# Side-chain replacements in a minibinder for a plasmid stabilization system protein

The target is a plasmid stabilization system protein from Pseudomonadota.

Target sequence: MPRIIITEGATQGLERCRLFLAEKSPLAAARAARAIAQQFELLETEPEIGRPWEEFPQLRELLIPFGDSGFVALYRYEPNDNALYVLAFRHQKEAGY

Starting binder sequence: QPPPQSAEEILQTDRDEINGRPVRLYEAEEAMRMVFGGGAWLNAPADANADVSEEDWRELAAR

Structure prediction before any mutation:
């Protein structure tokens, strides 16, 4: 199973989402963290579950359901490293990473 | 540093990180603790029924 590695860019996206959620509903941030952690664990067993990005198919997007919407994690699976790198993170309503 | 905003910027940052530039990488558990705190979320319900409305999410998208 690959190691799940979070880049600094992805932590910035996670922090942005945490701040917004905590501002609106402090409990929502904890629930979101649980959902996100469960999906990162899923990548250990199903590293190719994300949709390949059309223009850059080495990149995949993992949809993380949360309520009526979700988050999106951009990642690259590198089997030669036995690692998966989460490169960016956002809510699907955000315009970009 | 501004966050990445395009596929080319994300790919360029990724290549720089892999090619040995001094950037920070975290194991997933460490990153989640760093961002969300020392594991209090482990006891939160897994139910994704959040009190964040679609209007609130549109506000986030406008930032």

All structures and binding effects described here come from computational prediction, not from measurement.

## Glu27Met

Replacing Glu27 with methionine in the binder's strand leaves predicted binding about the same. Glutamate forms a salt bridge with target Arg3, whereas methionine simply rests against it, which suggests the charge pair is dispensable. The starting design remains the running best.

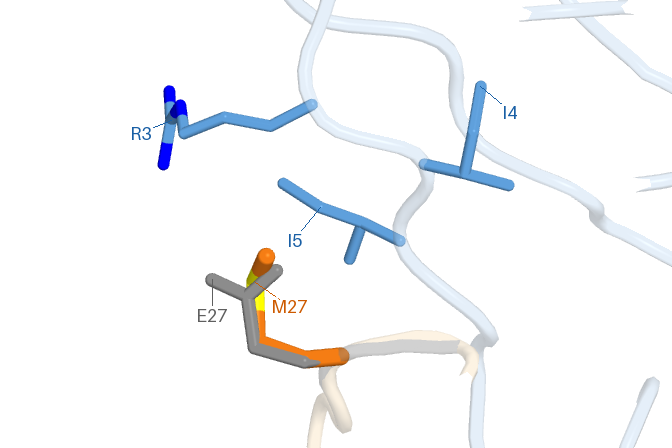
Glu27Met, with the old side chain in gray, the new one in orange, and target Arg3, Ile4 and Ile5 in blue. Only one of the repeated predictions is pictured each time, with dashes for its possible hydrogen bonds; the description keeps to bonds found in a majority of the models.

## Trp41Thr and Leu60Tyr

This candidate combines Trp41Thr in a loop with Leu60Tyr in the third helix, and is predicted to bind about as tightly as the running best. Tryptophan covers target Ala30, Ala33 and Ala37, while threonine only grazes that helix. Tyrosine reaches further than leucine, meeting target Cys17 and His91 and hydrogen bonding to Arg16 and Glu94. A loss may cancel a gain, and neither replacement is kept.

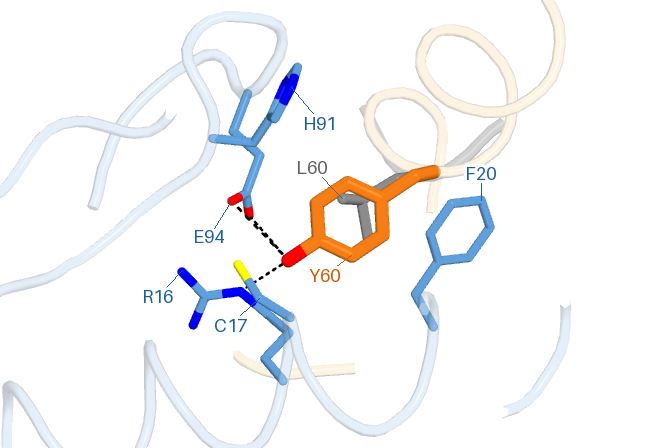
Leu60Tyr with target Arg16, Cys17, Phe20, His91 and Glu94.

## Glu27Pro

With proline at strand position 27, predicted binding is essentially unchanged. The salt bridge to target Arg3 disappears, and proline only brushes target Ile4 and Ile5. Again the bridge seems to matter little, though Glu27 stays.

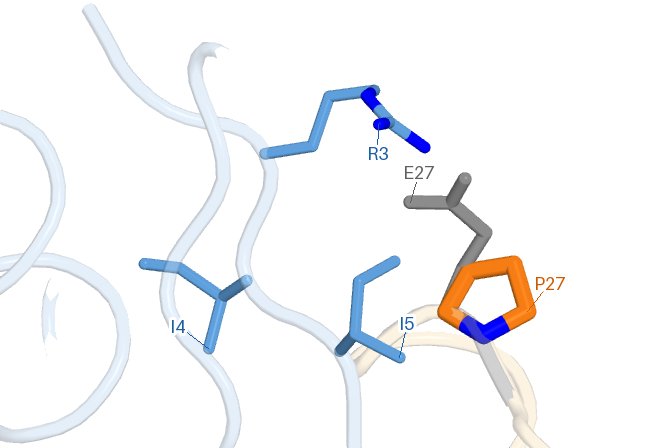
Glu27Pro beside target Arg3, Ile4 and Ile5.

## Asp14Glu

Lengthening Asp14 to glutamate in the first helix makes no clear difference to predicted binding. Aspartate pairs with target Arg76 and touches Leu87, while glutamate finds no lasting partner. The contacts do not explain why this loss is tolerated. The running best keeps Asp14.

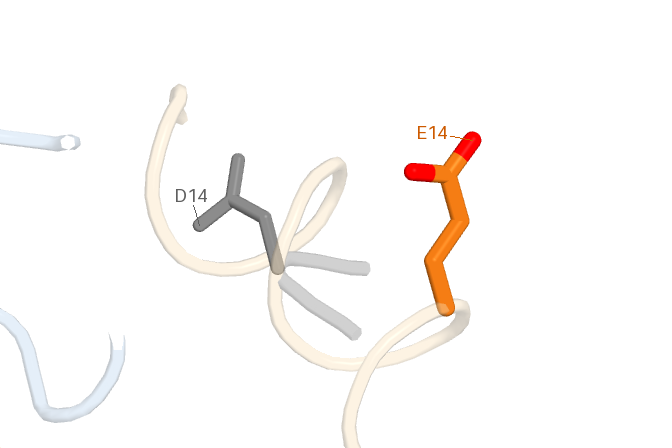
Asp14Glu, with the old binder overlaid on the new pose and no target residue near enough to draw.

## Pro4Lys

The candidate carrying Pro4Lys, in the N-terminal loop, is predicted to bind far more tightly. Proline has no stable contact, but lysine lies against target Arg16 and Tyr97. Binder Pro2 also settles onto target Gln12, Glu15 and Arg16, although binder Met34 leaves target Thr11. A longer, more flexible residue may let the whole tail dock. This becomes the running best.

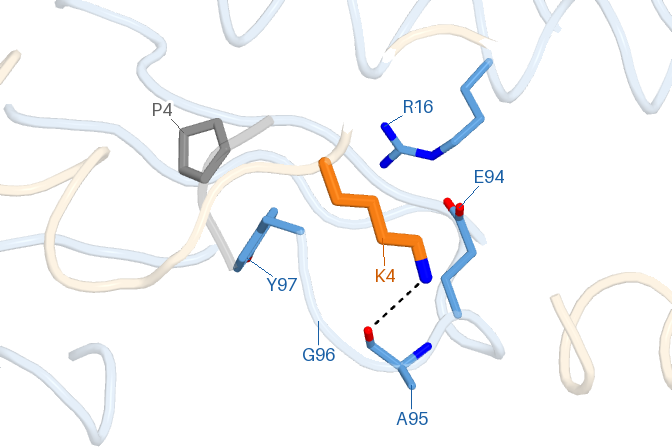
Pro4Lys with target Arg16 and Glu94 through Tyr97, the old binder overlaid on the new pose.

## Val35Asp

Val35Asp, in the second helix, is predicted to bind far more weakly. Valine nestles against target Leu14, Glu15 and Arg18, whereas the aspartate candidate cannot be placed reliably on the target. Burying a negative charge beside target Leu14 and Glu15 is a plausible cause. Val35 stays.

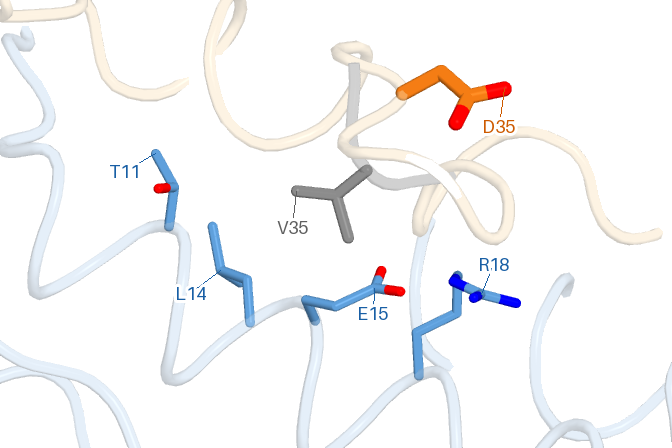
Val35Asp overlaid on the earlier design's pose, with target Thr11, Leu14, Glu15 and Arg18.

## Arg24Lys

Predicted binding holds steady when binder Arg24, just before the strand, becomes lysine. Both residues touch target Glu8 and share a backbone hydrogen bond with it, so one long, positive side chain seems to serve as well as the other. Arginine is retained.

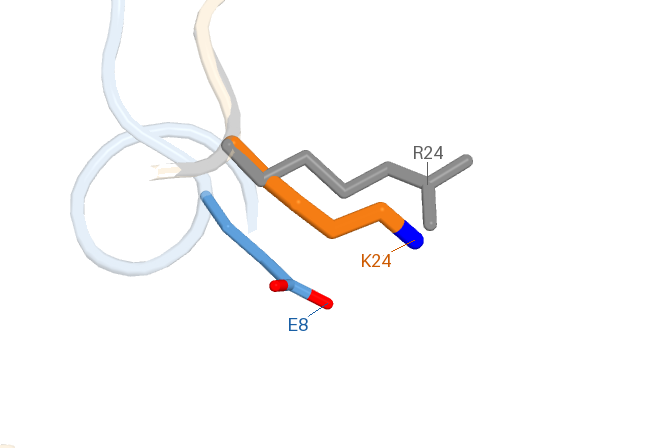
Arg24Lys next to target Glu8.

## Leu60Phe

With Leu60Phe in the third helix, the binder is predicted to bind more tightly. Phenylalanine keeps leucine's contacts with target Phe20, His91 and Glu94 and extends to Arg16 and Cys17. The ring probably fills this pocket better, a benefit that Trp41Thr may have masked in the tyrosine candidate. Phe60 joins Lys4 in the running best.

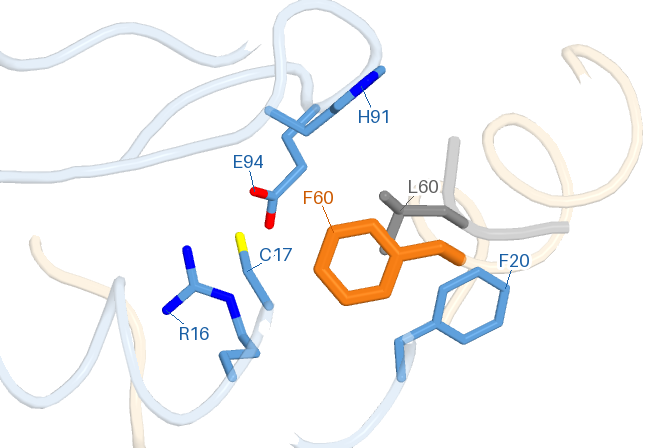
Leu60Phe among target Arg16, Cys17, Phe20, His91 and Glu94.

## Ala61Leu

One residue along the same helix, Ala61Leu is predicted to bind much more weakly. Alanine touches target Lys93, and leucine adds Glu94. However, binder Pro2, Pro3 and Gln5 each lose a contact, so the extra bulk may disturb the docking of the tail. The replacement is dropped.

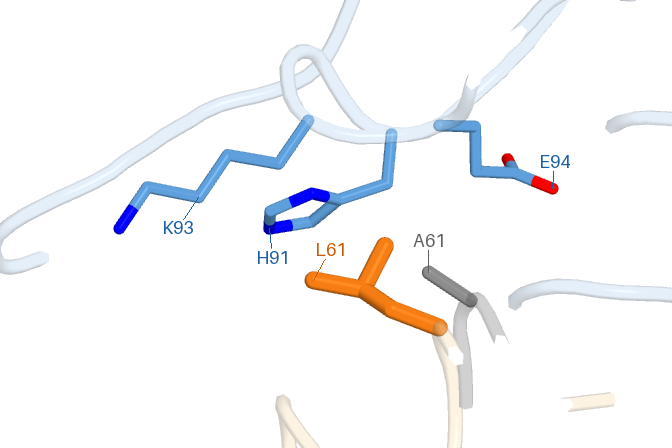
Ala61Leu with target His91, Lys93 and Glu94.

## Tyr26Ser

Shrinking the strand's Tyr26 to serine gives a candidate predicted to bind far more weakly. The backbone hydrogen bond to target Ile6 survives, but the ring's contacts with target Glu8 and Thr11 vanish, as do some tail contacts. Backbone pairing alone appears insufficient here, and Tyr26 stays.

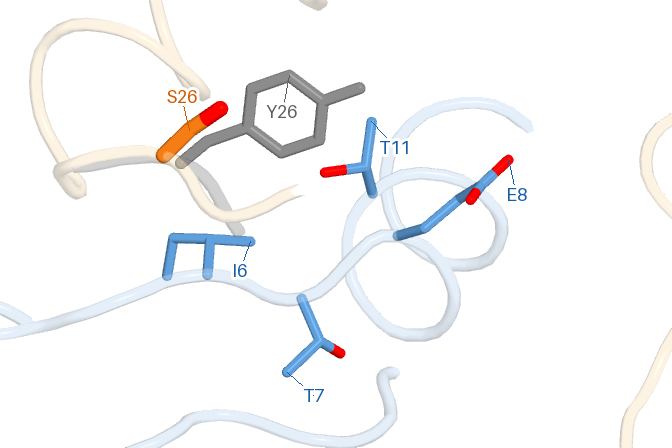
Tyr26Ser alongside target Ile6, Thr7, Glu8 and Thr11.

## Asp51Arg

Asp51Arg reverses a charge in the loop before the third helix, with little effect on predicted binding. Aspartate forms a salt bridge with target Arg31, while arginine makes no persistent contact. That bridge apparently contributes little, and the running best is unchanged.

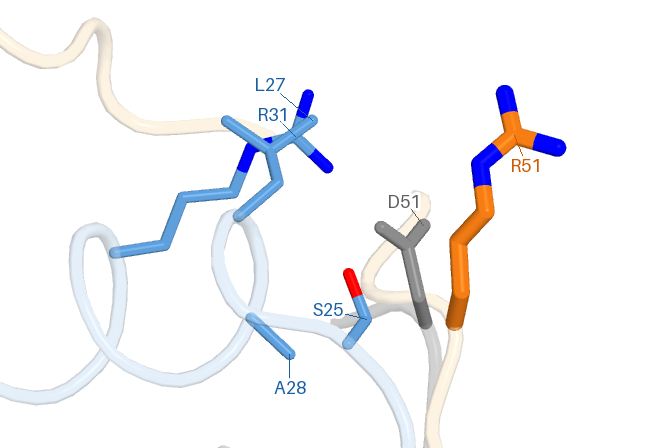
Asp51Arg near target Ser25, Leu27, Ala28 and Arg31.

## Lys4Glu and Ala28Met

Carrying both Lys4Glu in the tail and Ala28Met in the second helix, this candidate is predicted to bind far more weakly. In the running best, Lys4 forms a salt bridge with target Glu94 and a hydrogen bond to the Gly96 backbone. Glutamate touches only target Ala95, and binder Pro2 loses contacts too. Methionine keeps alanine's contacts and adds target Phe40 and Glu41.

Charge repulsion at the tail is a plausible cause, but the two effects cannot be separated. Neither replacement is kept.

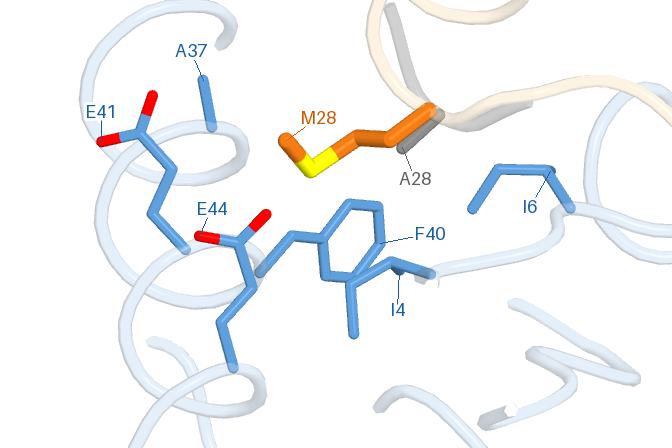
Ala28Met with target Ile4, Ile6, Ala37, Phe40, Glu41 and Glu44.

## Phe60Val

When valine replaces Phe60 in the third helix, the binder is predicted to bind more weakly. Valine still meets target Phe20, His91 and Glu94 but, like leucine, falls short of Arg16 and Cys17. This supports the idea that the pocket suits a large ring, and Phe60 remains.

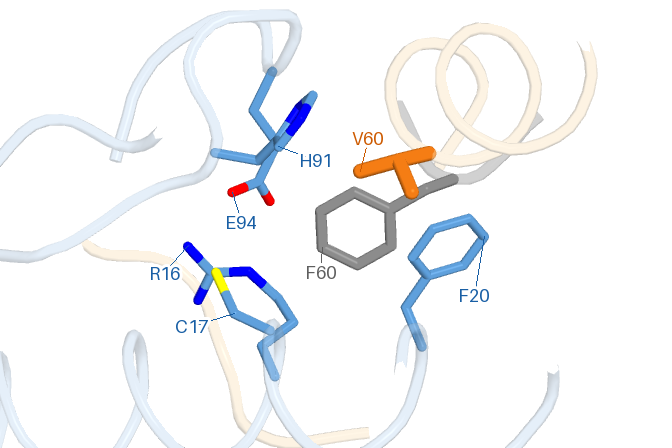
Phe60Val among target Arg16, Cys17, Phe20, His91 and Glu94.

## Gln5Trp

Gln5Trp, in the N-terminal loop, is predicted to bind much more weakly. Glutamine hydrogen bonds to the backbone of target Leu87, and its own backbone pairs with target Tyr97. Tryptophan loses both bonds and keeps only the contact with target Gly9, while binder Pro2 also sheds contacts. The slim, polar glutamine probably helps pin the tail, and it stays.

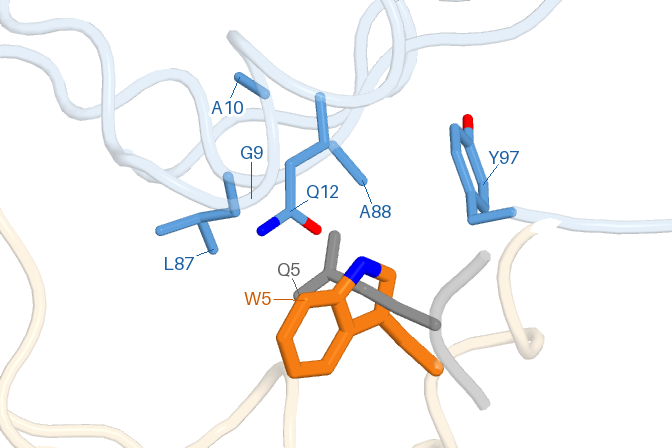
Gln5Trp with target Gly9, Ala10, Gln12, Leu87, Ala88 and Tyr97.

## Val35Leu

With leucine in place of Val35 in the second helix, the candidate is predicted to bind far more weakly. Leucine still touches target Leu14 and Glu15, but trades packing against Arg18 for Thr11, and some tail contacts disappear. Taken with the aspartate result, this suggests the site needs a compact shape as well as nonpolar chemistry. Valine is retained.

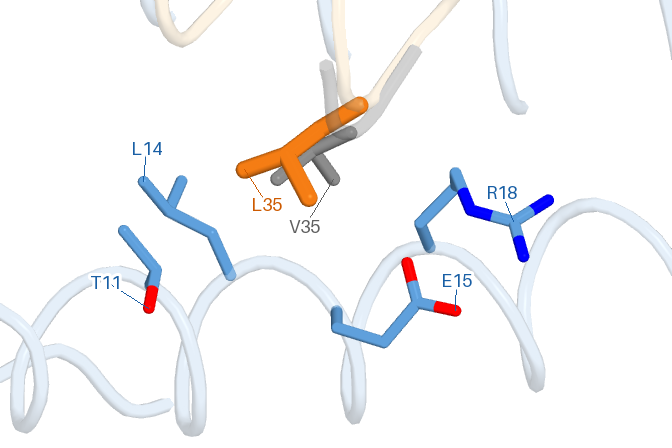
Val35Leu against target Thr11, Leu14, Glu15 and Arg18.

## Arg24Ala

Trimming loop residue Arg24 to alanine yields a binder predicted to bind more weakly. The contact and backbone hydrogen bond with target Glu8 both persist, so local contacts do not explain the drop, though the tail loses some grip. Since lysine is tolerated, a positive charge near target Glu8 may help. Arg24 stays.

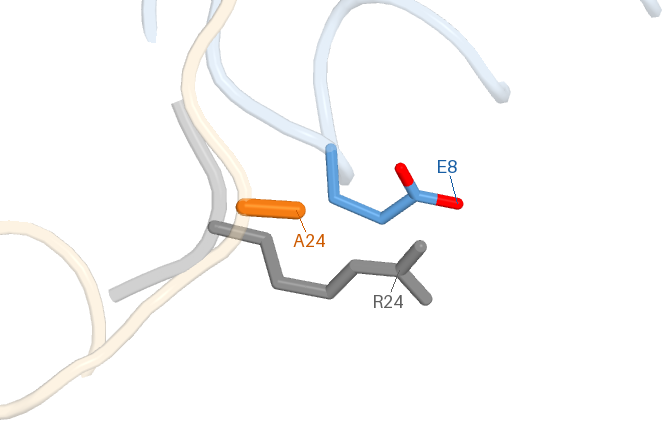
Arg24Ala next to target Glu8.

## Ala28Pro

At the start of the second helix, Ala28Pro is predicted to bind more weakly. Both residues sit against target Ile4 and Ile6, but alanine's backbone hydrogen bond to Ile4 is lost, along with some contacts of binder Pro2. Proline has no amide hydrogen to donate, which likely contributes. The running best keeps Ala28.

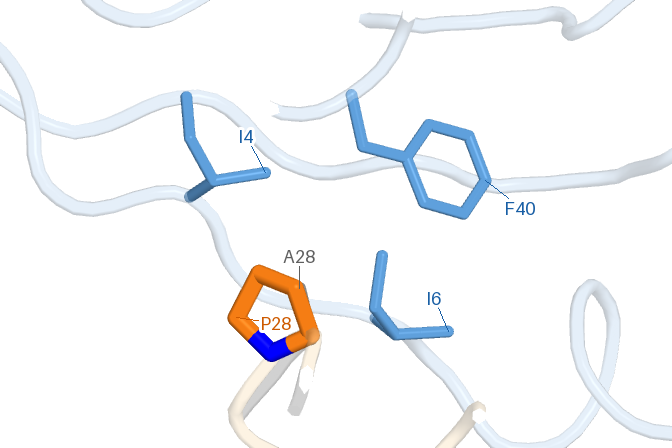
Ala28Pro with target Ile4, Ile6 and Phe40.

## Ile18Arg and Arg58Asp

Pairing Ile18Arg in the first helix with Arg58Asp in the third gives a candidate predicted to bind more tightly. Arg58 holds a positive charge near target Lys93, and aspartate turns that mismatch into a salt bridge. Binder Arg18 touches target Arg76 as isoleucine does, but brings like charges together. The chemistry points toward Asp58, although neither replacement is tested alone. Both enter the running best.

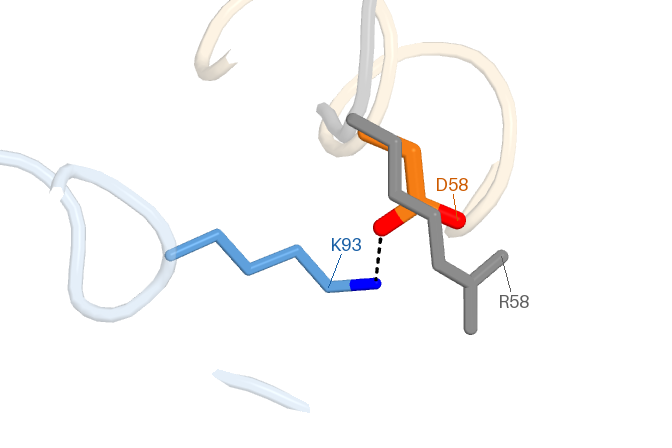
Arg58Asp beside target Lys93.

## The overall best design

The best design carries Pro4Lys, Ile18Arg, Arg58Asp and Leu60Phe, and is predicted to bind far more tightly than the start.

Final binder sequence: QPPKQSAEEILQTDRDERNGRPVRLYEAEEAMRMVFGGGAWLNAPADANADVSEEDWDEFAAR

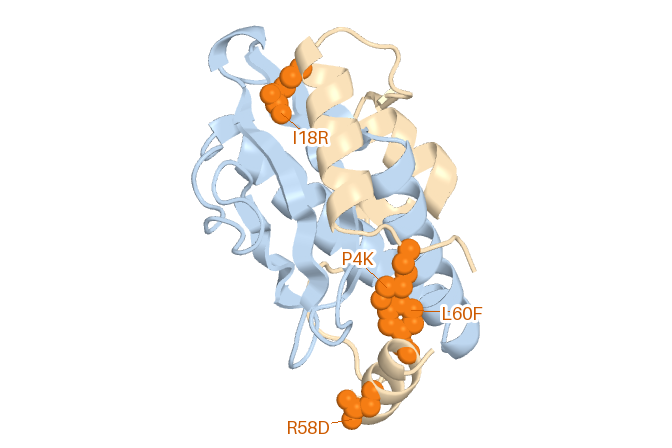
The final complex, with the target in pale blue, the binder in pale orange and side chains that differ from the start as orange spheres.

## What this target wants from a binder

The predictions favor a docked N-terminal tail, with lysine at binder position 4 reaching target Glu94 and glutamine at 5 bonding to the target backbone. Around the strand, they favor a long, positive residue at 24, tyrosine at 26, and alanine at 28 with its backbone free to hydrogen bond.

In the helices, the preferred residues are a compact valine at 35, phenylalanine at 60 and a small alanine at 61. Aspartate at 58 complements target Lys93, though its predicted benefit is seen only alongside binder Arg18. Positions 14, 27 and 51 tolerate the replacements tried, even when a salt bridge is lost.

The predictions argue against aspartate or leucine at 35, extra bulk at 5 or 61, small side chains at 24, 26 or 60, and proline at 28. A negative charge at 4 is also suspect, but is tested only as part of a pair.